Student: The target is a DUF6438 domain-containing protein from Elizabethkingia: MDKISISKNPCFGFCPTYTIDILKNGKIYLNAKDHVKNNLKGNYTSELTAEGKKTLASLNLTGLKEKYGERNISDLPSTDVEISFTGGTVQKTNDYGNHGTKELEKLYAFIDSLIENQKWEKVND

The starting nanobody, numbered sequentially along its chain, is: QVQLQESGGGLVQAGGSLRLSCAASGYSITFFEMGWYRQAPGKEREFVAAINDVGSTKYADSVKGRFTISRDNAKNTVYLQMNSLKPEDTAVYYCAALDIKYYTKIYWGQGTQVTVSS

In silico complex, binder last:
Amino acid sequence: MDKISISKNPCFGFCPTYTIDILKNGKIYLNAKDHVKNNLKGNYTSELTAEGKKTLASLNLTGLKEKYGERNISDLPSTDVEISFTGGTVQKTNDYGNHGTKELEKLYAFIDSLIENQKWEKVND
Amino acid sequence: QVQLQESGGGLVQAGGSLRLSCAASGYSITFFEMGWYRQAPGKEREFVAAINDVGSTKYADSVKGRFTISRDNAKNTVYLQMNSLKPEDTAVYYCAALDIKYYTKIYWGQGTQVTVSS
């Protein structure tokens, strides 16, 4: 896995809106748009800790469907997950309602923990 | 797990008012963004209003200025005050609780019917 990109999409309520990229080398790039914890807004960088790398490696994100969730309810929270594998294969998933699989839920909990707890360095817009 | 029970629905004349209640049990609503959705016959369930854990609110354009969402954390209850009701507000109204930690769990009540006669 060379890169994982996660986008939290807007909802009508107060769900956070951001894109976070995690590279194989442990670099993290965050674009925080709205309702992100710790008042994050704009572009940030960070680095995964050794513990963060182990947590990410423990997730099994292979074999995800292209789409999850009930689409007959308006404006629920949703997530786009894009995984770039070594060798050039790309897996794209839209998870409407954020409960597509248990492994996706673990990923979301991990990402929320990163947002909350990483040492973020602001970058110029 | 949080369990949600709506009440306060019924039949009302156009121009009238109703107050819906959503009593939560099993967990404190302080861990949730609370909201109201509605579903008219033959239509999809649609957003009405939300209130976050610090009391900020959002409303669908169709109800803005007429409906007010509020929360009482001590009673573990959320309210929807509906004023100036119109026949197009006729729907089953559902309370929703959305976890604020990960936004991965959505809990629904069973709904309460609101019918607005002309």

Tutor: All structures and outcomes here are computed predictions, untested by experiment.

Student: I'm tempted to drop I100L/I106L from the panel. Would that mean missing a better binder?

Tutor: No, drop it; predicted binding declines. In the binder's CDR3, Ile100 grazes target Lys37, while Leu100 finds no lasting contact. Residue 106 rests against target Leu76 either way, and binder Thr104 gains a backbone hydrogen bond to target His99. These small shifts don't explain the decline.

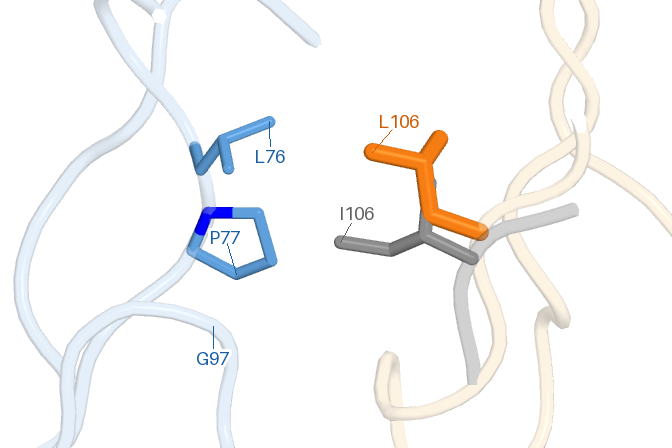
I106L near target Leu76, Pro77 and Gly97, with the old side chain gray, the new one orange and target residues blue. Only one of the repeated predictions is pictured each time, with dashes for its possible hydrogen bonds; the text counts only contacts that most of the models share.

Student: Any binding penalty from S56G/Y103F?

Tutor: Yes, a predicted penalty. Binder Ser56 touches target Phe14, while binder Tyr103 lies against target Phe14, Cys15 and Pro16 and hydrogen-bonds to the Phe14 backbone. Phenylalanine lacks the hydroxyl for that bond, and glycine may loosen CDR2. Either could matter, but the mutant cannot be placed reliably on the target.

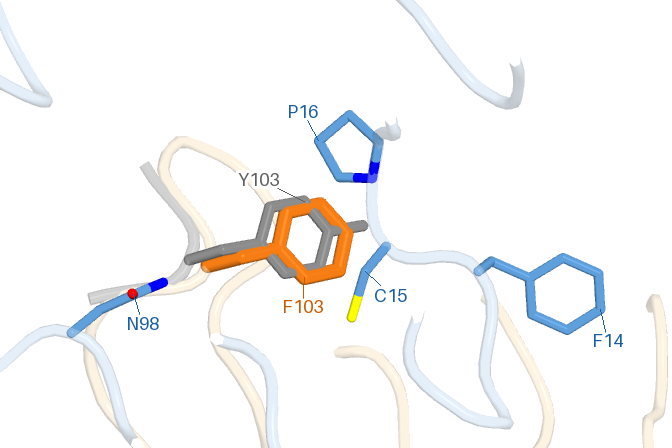
Y103F beside target Phe14, Cys15, Pro16 and Asn98.

Student: Is this binder improved by E33A/I106S?

Tutor: It appears so, by a large predicted margin, and this becomes the running best. In CDR1, Glu33 contacts target Phe14 and hydrogen-bonds to its backbone; Ala33 sits against target Gly13 instead. Ser106 gives up isoleucine's contact with target Leu76. Binder Tyr37 trades target Leu76 for Phe12 and Ser74, bonding to the latter's backbone, while binder Lys58 leaves Gly13. Removing a charge beside this hydrophobic loop may let it settle better, though neither mutation is tested alone.

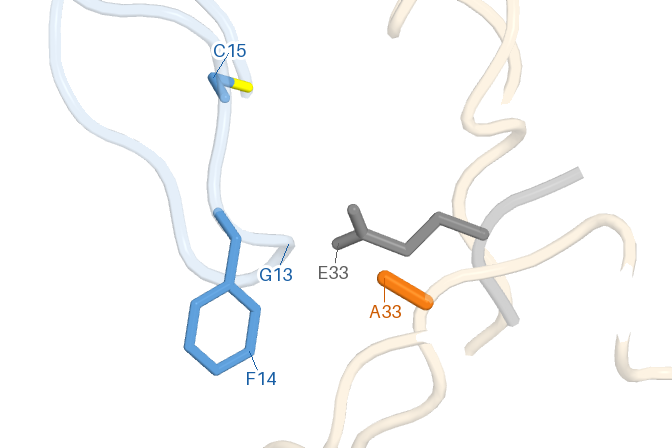
E33A beside target Gly13, Phe14 and Cys15.

Student: Predict the outcome of A50Y/L98V on complex formation with the target.

Tutor: Complex formation is predicted to be strongly disfavoured. Binder Ala50 and Leu98 both meet target Phe12, and the leucine also reaches target Gly13 and Pro77. No trustworthy arrangement emerges for the mutant. Tyrosine may crowd Phe12, and the shorter valine may leave a gap.

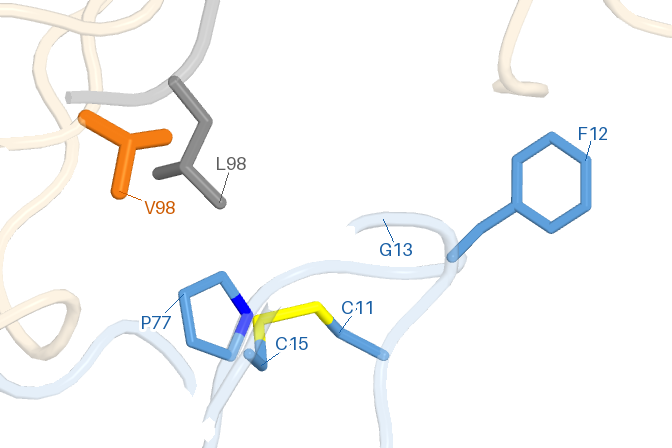
L98V among target Cys11, Phe12, Gly13, Cys15 and Pro77.

Student: Would I miss a better binder by dropping N52D/A97L?

Tutor: No; predicted binding falls sharply. Binder Asn52 lies against target Phe14, and binder Ala97 just brushes target Phe12. The new contacts are uncertain, but aspartate would put a charge beside an aromatic ring, and leucine may not fit where alanine does.

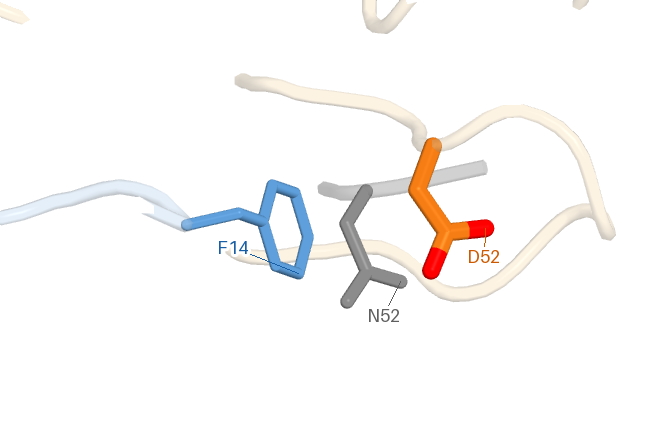
N52D beside target Phe14.

Student: Any binding penalty from T104S/S106Y?

Tutor: None; it's a predicted bonus, and both mutations join the running best. Binder residue 104 keeps its backbone hydrogen bond to target His99. Where Ser106 has no stable partner, Tyr106 lies across target Leu76, Pro77 and Gly97. A broad ring suits that largely nonpolar patch and plausibly explains the gain, although Ser104 may contribute.

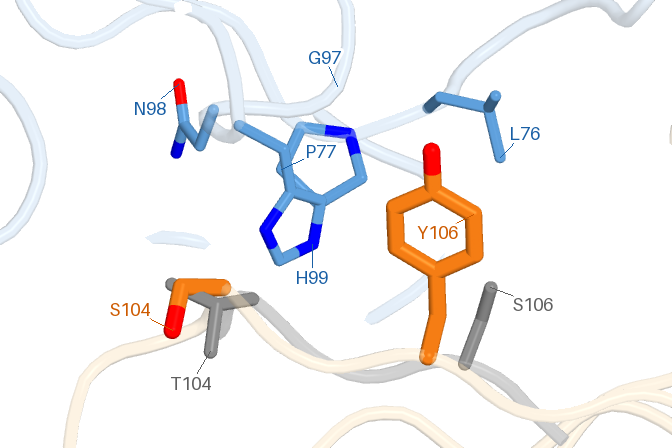
T104S/S106Y with target Leu76, Pro77, Gly97, Asn98 and His99.

Student: Is the running best improved by G35N/S56D?

Tutor: It appears not; modelled binding worsens greatly. Binder Gly35 lightly touches target Phe12, whereas Asn35 makes no consistent contact. Asp56 retains serine's contact with target Phe14 but brings a charge to it. Despite some new contacts elsewhere, binder Ala33 loses target Gly13, and binder Tyr37 loses target Phe12 and Ile73. A side chain at 35 may disturb how the target loop sits.

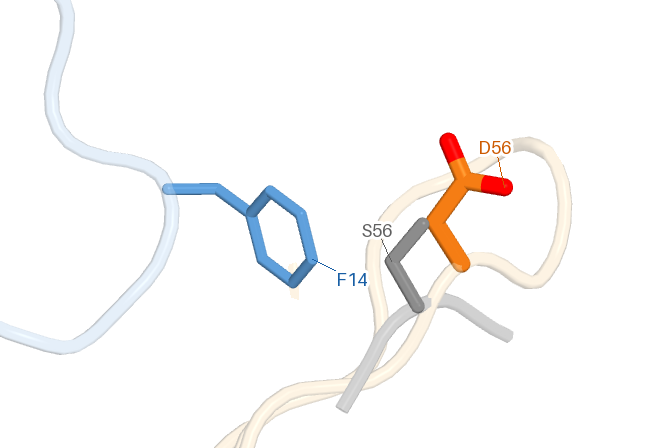
S56D beside target Phe14.

Student: What should N52K/K58Y do to complex formation?

Tutor: It is predicted to be strongly disfavoured. In CDR2, residue 52 still meets target Phe14. Binder Lys58, in the running best, hydrogen-bonds to the backbone of target Cys11 and Phe12 and leans on Phe12 and Phe14. Tyr58 keeps the Phe14 contact but bonds to target Gly13 instead. Binder Ala33 slips from Gly13 to Phe14, and binder Tyr37 loses target Ser74, suggesting a shifted, poorer fit.

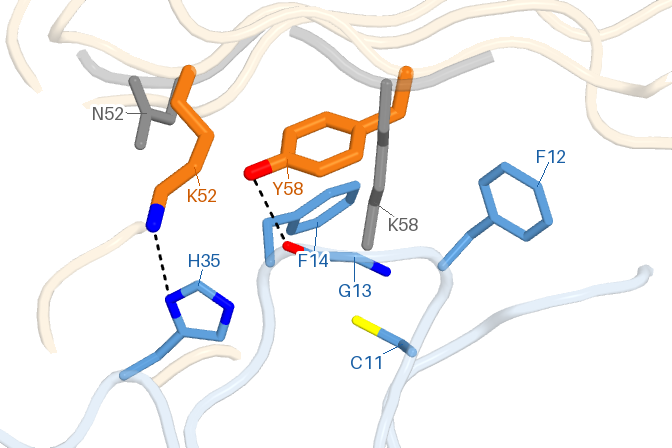
N52K/K58Y with target Cys11, Phe12, Gly13, Phe14 and His35.

Student: I'm tempted to skip S56G/Y106R. Would I lose a better binder?

Tutor: No, skip it; expected binding is far weaker. It removes the binder's serine side chain beside target Phe14 and its ring over target Leu76, Pro77 and Gly97. Lost packing is a reasonable guess, but the mutant complex is too uncertain to show what replaces it.

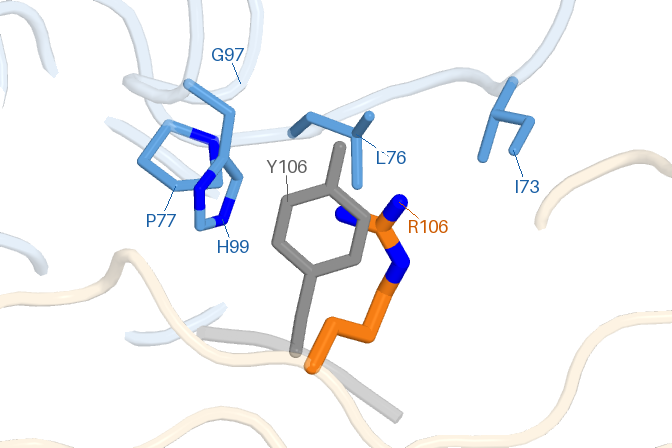
Y106R near target Ile73, Leu76, Pro77, Gly97 and His99.

Student: Does S56E/L98R carry a binding penalty?

Tutor: Yes, a heavy predicted one. Binder Ser56 borders target Phe14, and binder Leu98 nestles among target Phe12, Gly13 and Pro77. Both become larger and charged, which probably suits these nonpolar neighbours poorly, though there is no dependable structure to confirm it.

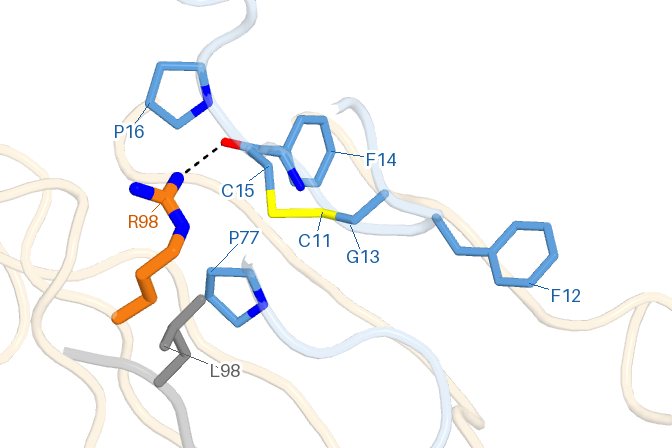
L98R among target Cys11 through Pro16 and Pro77.

Student: Is the binder improved by K101Y/K105S?

Tutor: It appears not; predicted binding is much worse. In CDR3, Lys101 only skims target Lys37, and Lys105 has no regular target partner. The mutant's placement is unresolved, and the contacts don't explain the loss.

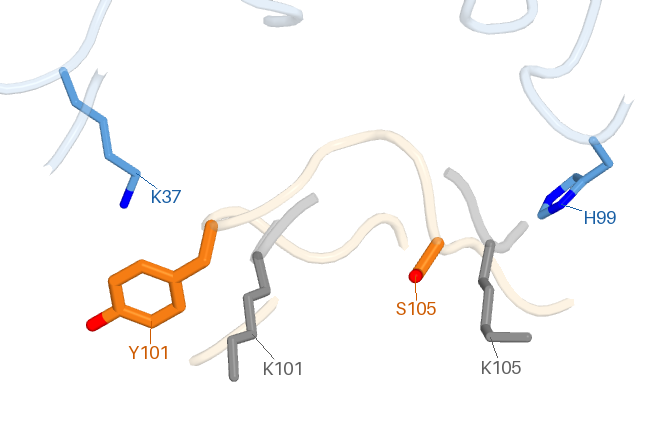
K101Y/K105S near target Lys37 and His99.

Student: Predict how N52Y/T57V affects complex formation.

Tutor: It is predicted to be heavily disfavoured. Before and after, binder residue 52 rests on target Phe14 and residue 57 hardly reaches it. The losses lie elsewhere: binder Ala33, Tyr37 and Ala50 lose their packing against target Gly13, Ser74 and Phe12, respectively. The bulky tyrosine may nudge the target out of position.

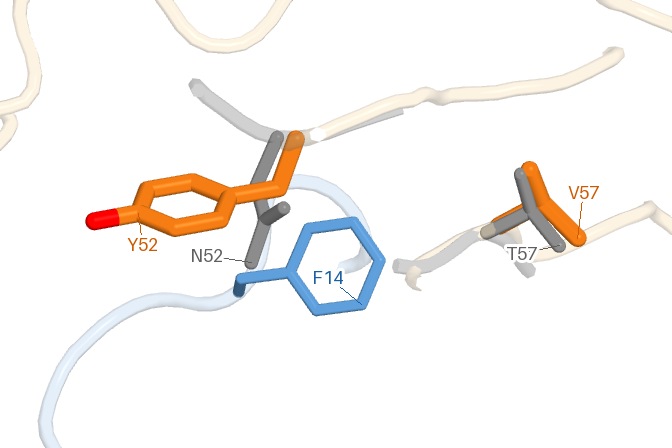
N52Y/T57V beside target Phe14.

Student: Would leaving out G35K/Y106L mean missing a better binder?

Tutor: No; predicted binding drops steeply. Binder Lys35 replaces glycine's faint touch on target Phe12 with a salt bridge to target Asp75 and a hydrogen bond to its backbone. But Leu106 scarcely reaches target Leu76 and Pro77, which tyrosine covers, and binder Ala33 and Tyr37 lose packing against target Gly13, Phe12 and Ser74. The new salt bridge apparently cannot make up for the poorer fit.

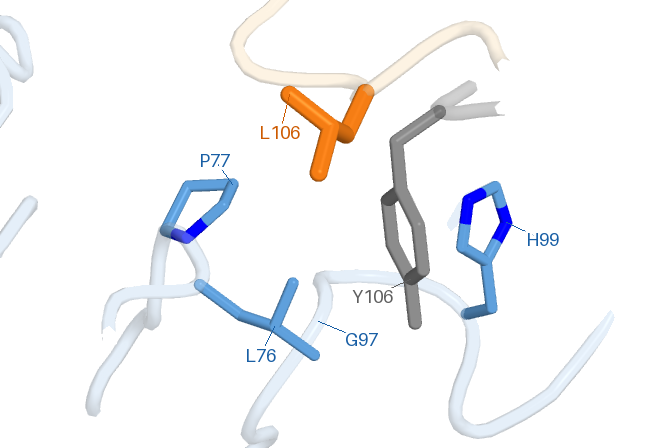
Y106L near target Leu76, Pro77, Gly97 and His99.

Student: Any binding penalty from A33E/Y106I?

Tutor: Yes, a large predicted penalty. Both binder positions return to their starting residues. Glu33 exchanges alanine's contact with target Gly13 for Phe14, and Ile106 holds target Leu76 and Pro77 but misses Gly97. Binder Tyr37 switches from target Phe12 and Ser74 back to Leu76. This supports the value of Ala33 and Tyr106 as a pair, without separating them.

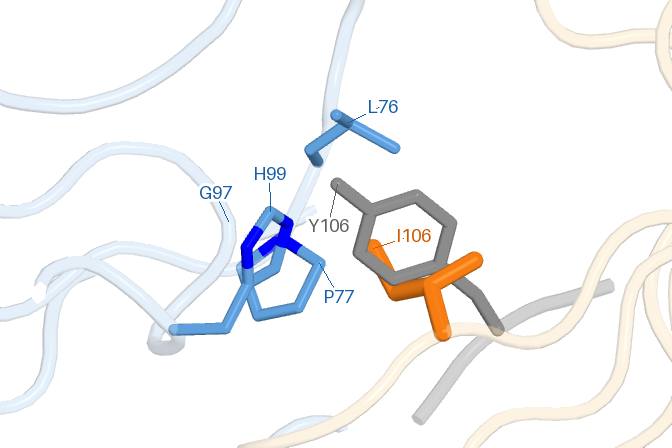
Y106I near target Leu76, Pro77, Gly97 and His99.

Student: Does S56M/Y106R improve the binder?

Tutor: It appears not; computed binding is far worse. Binder Met56 touches target Phe14, as serine does. Arg106 keeps target Leu76 and hydrogen-bonds to target His99 and the Gly97 backbone, but lacks tyrosine's packing against Pro77 and Gly97. Those bonds may be a poor substitute for the ring, or methionine's bulk may hurt.

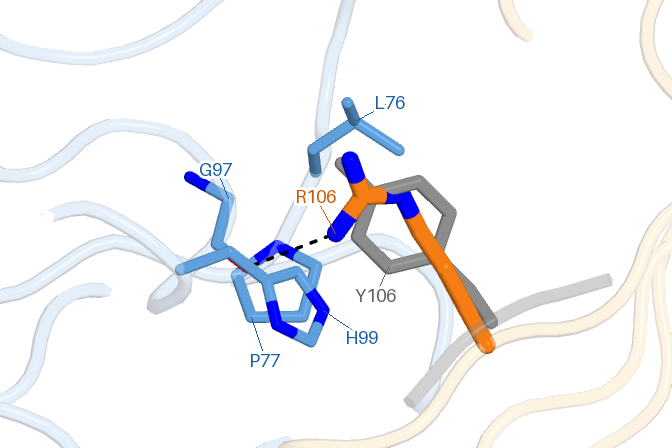
Y106R near target Leu76, Pro77, Gly97 and His99.

Student: Which design comes out best overall?

Tutor: The one carrying E33A/T104S/I106Y, predicted to bind far better than the start, with a confidently modelled interface: QVQLQESGGGLVQAGGSLRLSCAASGYSITFFAMGWYRQAPGKEREFVAAINDVGSTKYADSVKGRFTISRDNAKNTVYLQMNSLKPEDTAVYYCAALDIKYYSKYYWGQGTQVTVSS

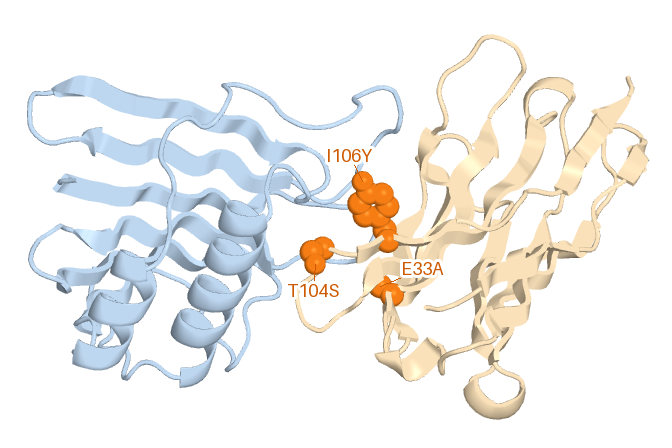
The final complex, with the target pale blue, the binder pale orange and the E33A/T104S/I106Y side chains as orange spheres.

Student: What does this target want from a binder?

Tutor: The predictions favour a close fit around the target's Phe12, Gly13 and Phe14. The binder supplies small residues at 33, 35 and 50, hydrophobic Leu98, compact neutral Asn52 and Ser56, and Lys58 bonding to the loop's backbone.

The target loop from Asn72 to Pro77 meets framework residues Tyr37, Glu44, Arg45, Phe47 and Trp108 through packing and backbone hydrogen bonds, though no mutant tests them. In CDR3, the predictions favour aromatic Tyr106 over target Leu76, Pro77 and Gly97, with Tyr103 against target Cys15 and Pro16 and the Ser104 backbone bonded to target His99.

They argue against adding bulk or charge around the target's phenylalanines, replacing binder Tyr106, or assuming that binder Lys101 and Lys105 can be changed freely. Since the mutations come in pairs, each single-position preference remains an inference.